Biochemist: The target is a GGDEF domain-containing protein from Gammaproteobacteria, with this sequence: MLSTVIVLFCRRLTESEAKALELAYQDPLTGLSNKRYVDVLFGQALQLANRPHQALAVFYIDLDNFKPINDSAGHKTGDAVLQEVARRLKASLRSTDICARIGGDEFVVIATQIEQEEYVQEIAAKLLKQMQQPVVIDGHSYELGASIGVSLHPRHGQELAKQFALPKAG

The starting design is a 63-residue minibinder: MKRTLMAVLKDKKTGEEVMLYMSLEPNQDPEERLEKEVKKELKILKEEGYDLNDIVQEDYTVQ

Folding the sequences together gives this model.
């Protein structure tokens, strides 16, 4: 009897809490993590980053030529472009990697469990190449580019917690 | 079709690095493109409390 009431109450609270968590933690356009949630996940991942083979890399991604698409083709097309970008980012990453949209055309990727620095360069090159591929919306092709800032945590010979790669805006 | 520009900003006191990767349009001046991106990154670093006098830009590459 009591467990049935708790289950029904939890179902109603869970549905309401799931909606609140979705609004608090996810970007509604892309389904990626939002700025608030990526800040939490980064803090957790950073606590593990001093262990061997637990280094992480932060990729701050800003799209080139996105504003002209909004201006020329409208915000609906711009939204579709952002959704395709998000899909490409997720497809390029491991399930353990974190992907977020933190602003209009700004994204963050956190790659965890970095064993070799050269892997970071491979990820950056792959992500940039993906962002350079044209996006086709309703038969129209839109050219993009990207700017990617990358930092590795922890850095060799450094023990300071704060690095300049993860954006604080938002 | 587009080329890639890569550069590194380094804090000479701490050894911390930021690697910058960016698309270069076919007719775009690499140094102008890099200057724009570096200026943006330096503004972020200043907001994070870095002393910009300690930040050195290393040579860039184009692929």
């Amino acid at each position: 009897m009591l467990s049935t009431v708790i289950v029904l109450f939890c179902r109603r609270l869970t549905e309401s809490e799931a909606k609140a968590l979705e609004l608090a933690y996810q970007d509604p356009l892309t389904g990626l993590s939002n700025k608030r949630y990526v800040d939490v996940l980064f803090g957790q991942a950073l606590q593990l980053a001093n262990r061997p083979h637990q280094a992480l890399a932060v990729f701050y991604i800003d799209l080139d030529n996105f504003k002209p698409i909004n201006d020329s083709a409208g915000h609906k097309t711009g939204d579709a472009v952002l959704q395709e970008v998000a899909r490409r980012l997720k497809a390029s990453l491991r399930s353990t990697d974190i992907c977020a949209r933190i602003g209009g055309d700004e994204f963050v990727v956190i790659a965890t469990q970095i064993e070799q620095e050269e892997y970071v360069q491979e990820i950056a090159a792959k992500l940039l190449k993906q962002m350079q591929q044209p996006v086709v919306i309703d038969g129209h092709s839109y050219e993009l580019g990207a700017s990617i800032g990358v930092s590795l945590h922890p850095r060799h010979g450094q023990e300071l917690a704060k690095q300049f790669a993860l954006p604080k805006a938002g | 079709m587009k080329r890639t520009l890569m550069a590194v900003l380094k804090d000479k006191k701490t050894g911390e690095e930021v690697m910058l990767y960016m698309s270069l349009e076919p007719n775009q001046d690499p140094e102008e493109r890099l200057e724009k991106e570096v200026k943006k990154e330096l503004k972020i670093l200043k907001e994070e409390g870095y002393d910009l006098n300690d930040i050195v830009q290393e040579d860039y590459t184009v692929q």

Where does it sit?

Structural biologist: Every structure and binding outcome here comes from computational prediction, not measurement. The binder's second strand pairs with the target strand running from G145 to S151. Nearby, target A124 and L128 offer a nonpolar surface, while the acidic target residues D62 and D64 face the binder's helix. Each step mutates the incumbent, the best binder so far, and is judged against it.

Biochemist: Consider L to I at position 24, E to W at 41 and L to P at 52. Worth it?

Structural biologist: Probably, yes. A large gain in binding is predicted, making this the incumbent. Binder E41 only grazes target F164, whereas W41 lies against target Y60, G149 and F164. Positions 24 and 52 make no lasting contact, so burial of the broad aromatic ring is the likeliest explanation, though it isn't tested alone.

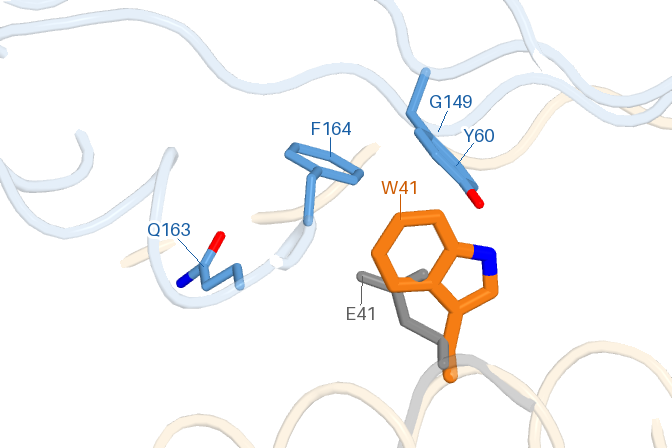
E to W at position 41 (old side chain gray, new orange), with target Y60, G149 and F164 (blue). These views use one predicted model apiece and draw its polar contacts as dashes; some don't hold up in repeat predictions, and the text doesn't count them.

Biochemist: How should M to F at position 19, L to I at 20 and W to Y at 41 affect engagement?

Structural biologist: Expect much weaker engagement; the incumbent stays. Binder F19 keeps the backbone hydrogen bond to target V150 but loses methionine's packing there. Binder Y41 hydrogen-bonds to the target G149 backbone but leaves target Y60, while position 20 remains peripheral. Reduced nonpolar packing may be responsible.

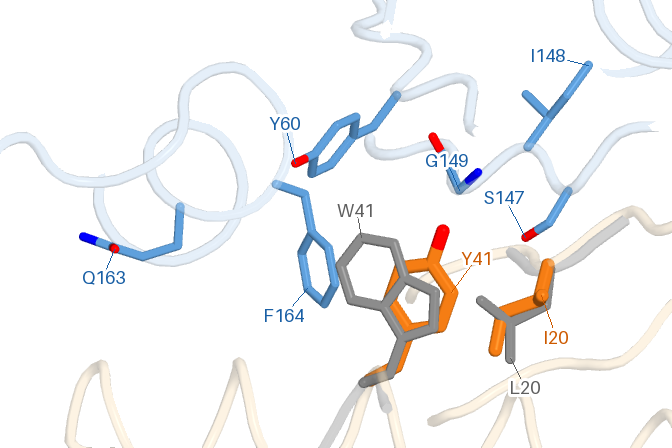
W to Y at position 41 and L to I at 20, with target Y60, I148 and G149.

Biochemist: Does E to M at position 37 favour or disfavour binding?

Structural biologist: It strongly disfavours predicted binding and is dropped. Binder E37 hydrogen-bonds to target S147, despite the like charge of target D62 nearby. Methionine instead rests against target S147 and I148, and the binder shifts. Apparently that packing cannot replace the polar contact.

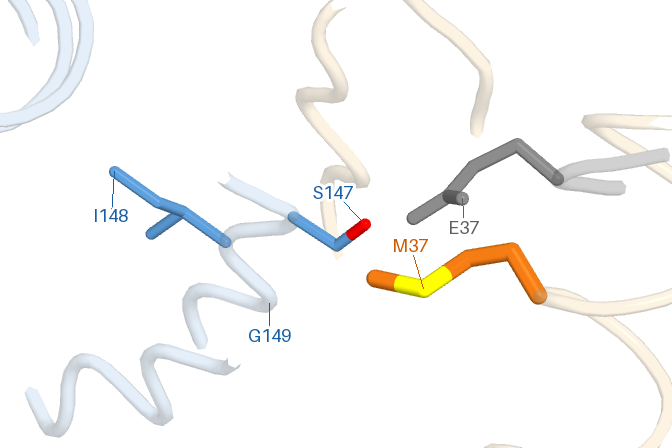
E to M at position 37, with target S147, I148 and G149.

Biochemist: What do K to V at position 2, S to D at 23 and L to S at 45 do to the complex's strength?

Structural biologist: They weaken it greatly in the prediction, so none is kept. Position 2 loses its salt bridge to target E143. Binder D23 still hydrogen-bonds to target Q132 but gives up serine's bonds to the target A146 backbone, possibly fraying the strand pairing. Position 45 loses only a glancing contact.

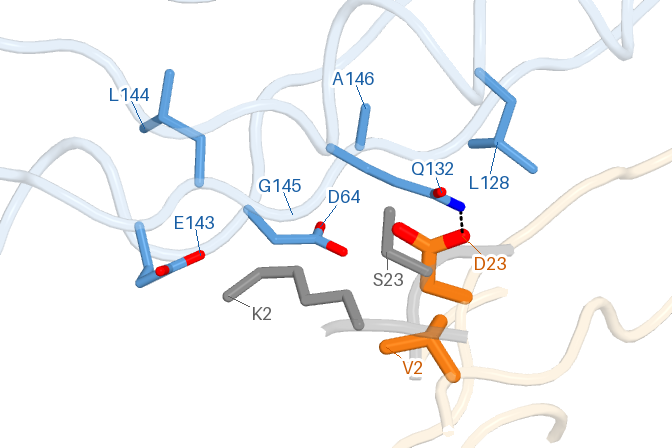
S to D at position 23 and K to V at 2, with target Q132, E143 and A146.

Biochemist: Does binding get worse or better with E to D at position 25?

Structural biologist: Better, by prediction, and this becomes the incumbent. Binder E25 brushes target N65; the shorter aspartate in this loop has no stable partner. Binder S23 gains packing against target Q132, while binder K2 loses its salt bridge. These contacts don't clearly explain the gain.

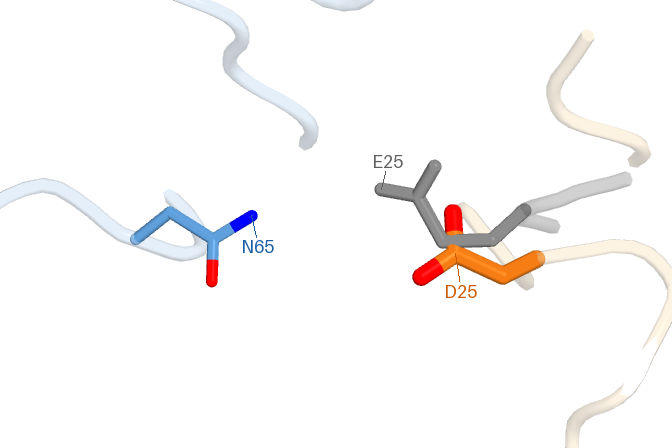
E to D at position 25, with target N65.

Biochemist: What happens to affinity with T to W at position 4, V to Y at 18, Y to Q at 21 and E to Q at 37?

Structural biologist: Predicted affinity falls sharply, and the incumbent stands. The old residues touch target L128, G149, A124, V150 and S147, but the mutant cannot be placed reliably. Crowding by larger side chains or loss of the binder's Y21 ring might contribute.

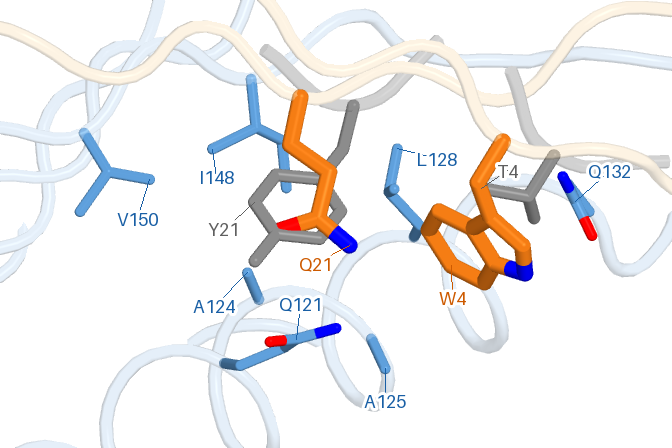
Y to Q at position 21 and T to W at 4, with target A124, L128 and V150.

Biochemist: Are M to V at position 6, G to A at 15, Y to D at 21 and S to A at 23 worth making?

Structural biologist: Probably not; binding is predicted to fall steeply, so they are discarded. No trustworthy bound arrangement emerges. Plausibly, aspartate suits the nonpolar target A124 and V150 poorly, and alanine lacks serine's hydroxyl for hydrogen bonding near target Q132. Positions 6 and 15 have no persistent contacts to lose.

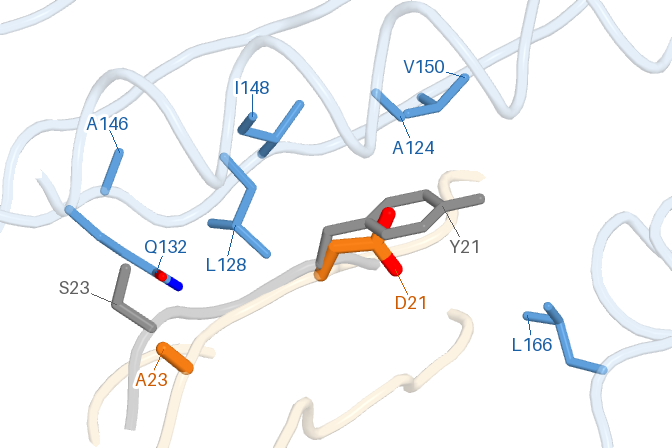
Y to D at position 21 and S to A at 23, with target A124, Q132 and V150.

Biochemist: Predict the consequence of M to F at position 6, R to E at 33 and W to Y at 41.

Structural biologist: Much weaker engagement is expected, leaving the incumbent unchanged. Reversing the charge at 33 removes a salt bridge to target D64 and a hydrogen bond to target S147. Tyrosine at 41 again misses target Y60, and position 6 stays uninvolved. Either helix mutation could account for the loss.

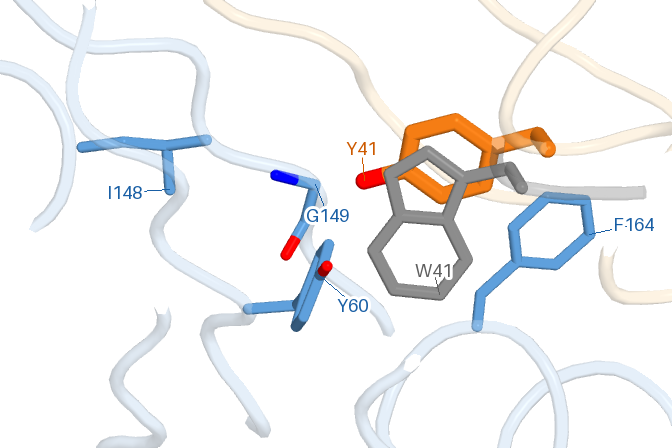
W to Y at position 41, with target Y60, G149 and F164.

Biochemist: Do A to Y at position 7, Y to L at 21 and Y to H at the binder's own position 60 favour binding?

Structural biologist: They heavily disfavour it, as modelled, and are dropped. Binder L21 keeps the backbone bond to target I148 but trades target A124 and V150 for L128 and L166. Binder H60 newly meets target A161, while position 7 has no steady partner. Backbone pairing alone seems insufficient at 21.

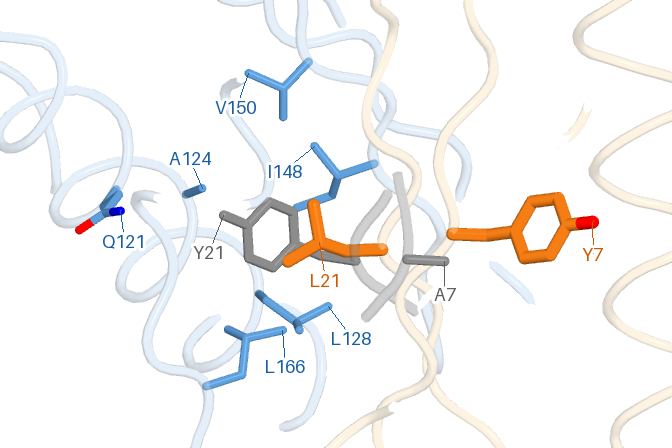
Y to L at position 21 and A to Y at 7, with target A124, L128 and V150.

Biochemist: What do E to D at position 17, M to L at 22, E to Y at 37 and E to A at 48 do to the complex?

Structural biologist: They are predicted to strengthen it, and all enter the incumbent. Binder Y37 lies against target S147 and I148 and hydrogen-bonds to the target G149 backbone, with no negative charge left to repel target D62. Binder K40 gains a salt bridge to target E106. Position 17 leaves target A161 but keeps target R155, 22 still touches target S147, and 48 stays uninvolved. Tyrosine looks influential, but this step doesn't isolate it.

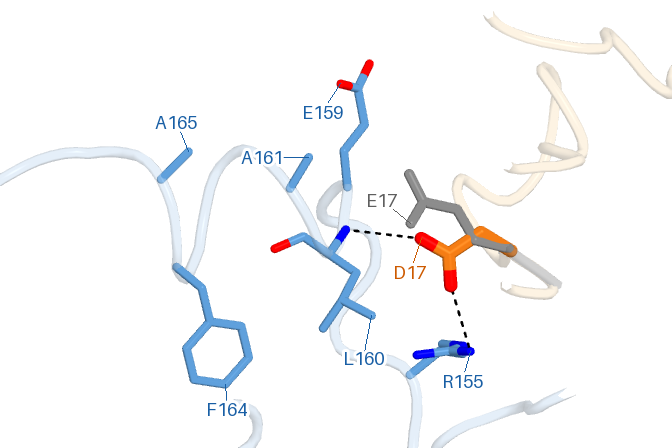
E to D at position 17, with target R155 and A161.

Biochemist: Is binding worse or better with Y to M at position 37?

Structural biologist: Much worse, the prediction says, so tyrosine stays. Methionine retains target S147 but loses the target I148 packing and G149 hydrogen bond; binder D17's salt bridge also disappears. Methionine now trails both glutamate and tyrosine as a lone mutation, suggesting that this position benefits from hydrogen bonding.

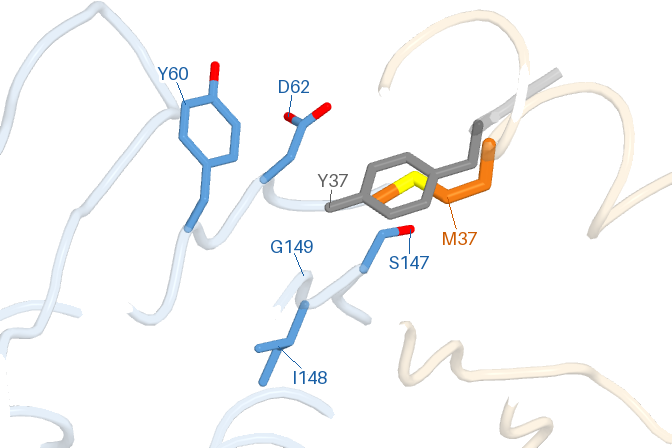
Y to M at position 37, with target S147, I148 and G149.

Biochemist: What happens to affinity with Y to W at position 21, S to W at 23, W to T at 41 and I to L at 44?

Structural biologist: Computed affinity falls, and the incumbent holds. The binder docks differently: position 21 pairs with target V150 instead of I148, and 23 with target I148 instead of A146. Binder T41 only skims target Y60, and binder L44 moves to target F42 and V58. The new tryptophans find nonpolar partners, but apparently not enough to compensate.

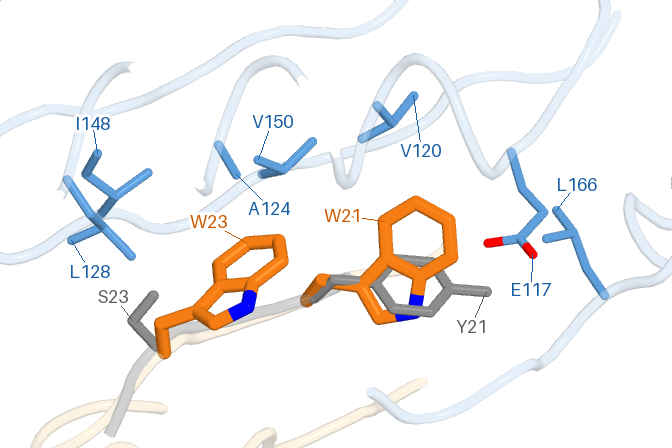
Y to W at position 21 and S to W at 23, with target V120, L128 and V150, the old binder overlaid on the new pose.

Biochemist: Consider T to N at position 14, Y to V at 21 and R to P at 33. Worthwhile?

Structural biologist: Probably not; a large predicted loss rules them out. Binder V21 touches target L128 instead of A124 and V150. Proline removes arginine's bonds to target D64 and S147 and may also strain the helix. Position 14 makes no stable contact either way.

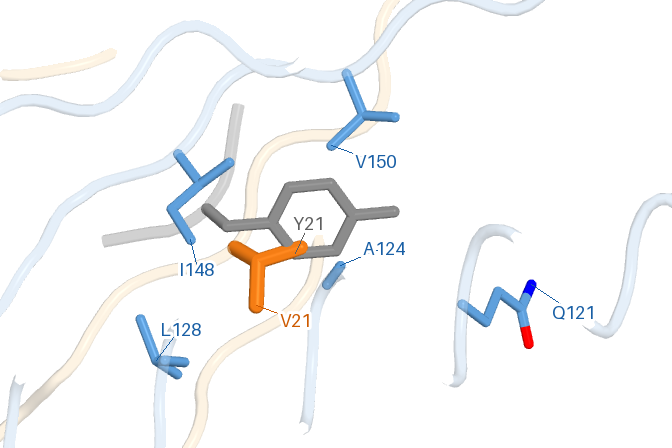
Y to V at position 21, with target A124, L128 and V150.

Biochemist: Predict engagement after M to L at position 19, L to S at 22, Y to I at 37 and K to V at 40.

Structural biologist: Expect it to be far weaker; the incumbent remains. Binder V40 cannot form lysine's salt bridges to target D62 and E106, and binder I37 loses target I148 and G149. Position 19 shifts its packing from target V150 to L160, while 22 keeps target S147. The helix's lost polar contacts are plausible causes.

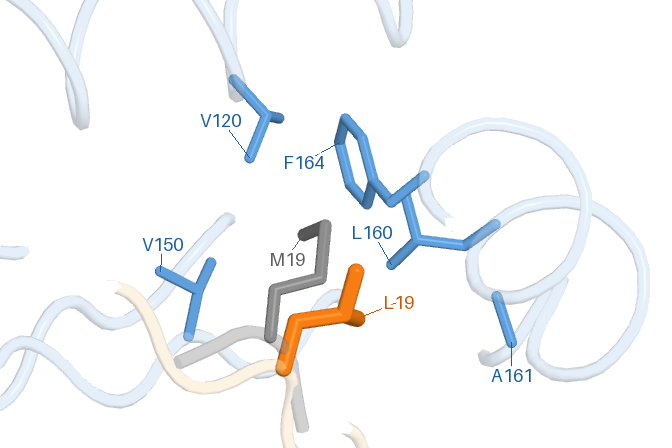
M to L at position 19, with target V150 and L160.

Biochemist: Do E to D at position 16, D to I at 17, L to F at 20 and I to V at 44 favour or disfavour binding?

Structural biologist: Neither, as predicted, so the incumbent is retained. Position 17 loses its salt bridge to target R155, 44 leaves target Y60, and 16 stays uninvolved. Binder F20 settles against target G149 as binder W41 leaves it. The lost contacts may be dispensable, or the new ring may offset them.

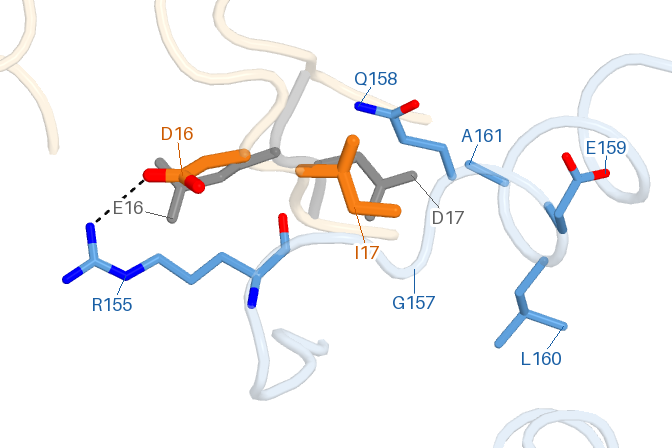
D to I at position 17 and E to D at 16, with target R155 and E159.

Biochemist: What do V to F at position 18, L to F at 20, L to T at 22 and E to D at 58 do to the complex?

Structural biologist: They markedly weaken the modelled complex and aren't kept. Position 18 moves from target G149 to S151, and binder T22 adds hydrogen bonds to target A146 and S147; 20 and 58 make little or no contact. The binder shifts, losing its D17 salt bridge and its S23 hydrogen bond to target Q132. Extra bulk may displace the strand.

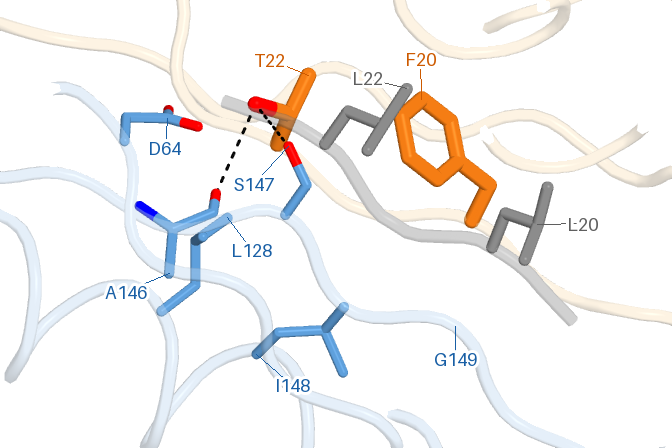
L to T at position 22 and L to F at 20, with target A146, S147 and I148.

Biochemist: Does binding get worse or better with V to A at position 18, S to D at 23 and R to K at 33?

Structural biologist: Much worse, by prediction, so these are dropped. The binder shifts, and its D23 keeps the strand pairing but brings negative charge near target D64. Binder K33 preserves the salt bridge without arginine's bond to target S147, and binder A18 loses target G149. Each could contribute.

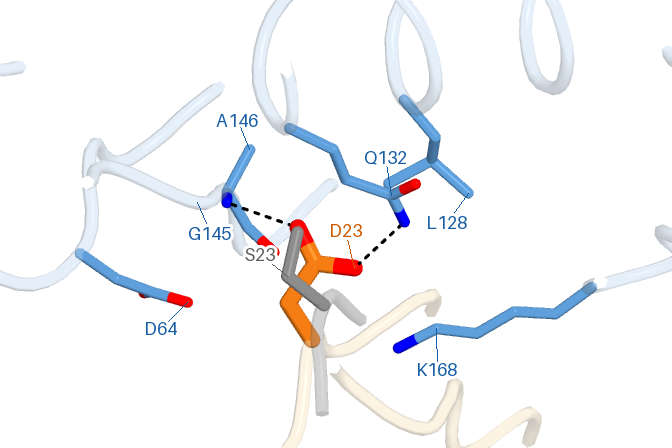
S to D at position 23, with target D64, Q132 and A146.

Biochemist: Which design is best overall?

Structural biologist: The incumbent from step ten, predicted to bind far better than the start. It carries D17, L22, I24, D25, Y37, W41, A48 and P52: MKRTLMAVLKDKKTGEDVMLYLSIDPNQDPEERLEKYVKKWLKILKEAGYDPNDIVQEDYTVQ

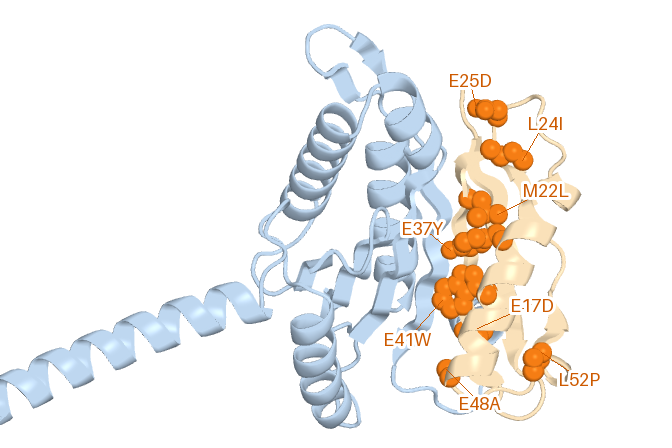
The final complex, target pale blue and binder pale orange, with side chains that differ from the start as orange spheres.

Biochemist: So what does this target want?

Structural biologist: The predictions favour a binder strand whose positions 19, 21 and 23 pair with target V150, I148 and A146. They prefer methionine at 19 and tyrosine at 21 for nonpolar packing, and a small, uncharged serine at 23.

On the binder's helix, they favour tryptophan at 41 against target Y60, tyrosine at 37 for packing plus hydrogen bonding, and positively charged R33 and K40 facing target D64, D62 and E106.

They argue most directly against methionine at 37. Less certainly, because those mutations come in groups, they discourage smaller residues at 21 or 41, acidic or bulky ones at 23, and removing the positive charges at 33 and 40.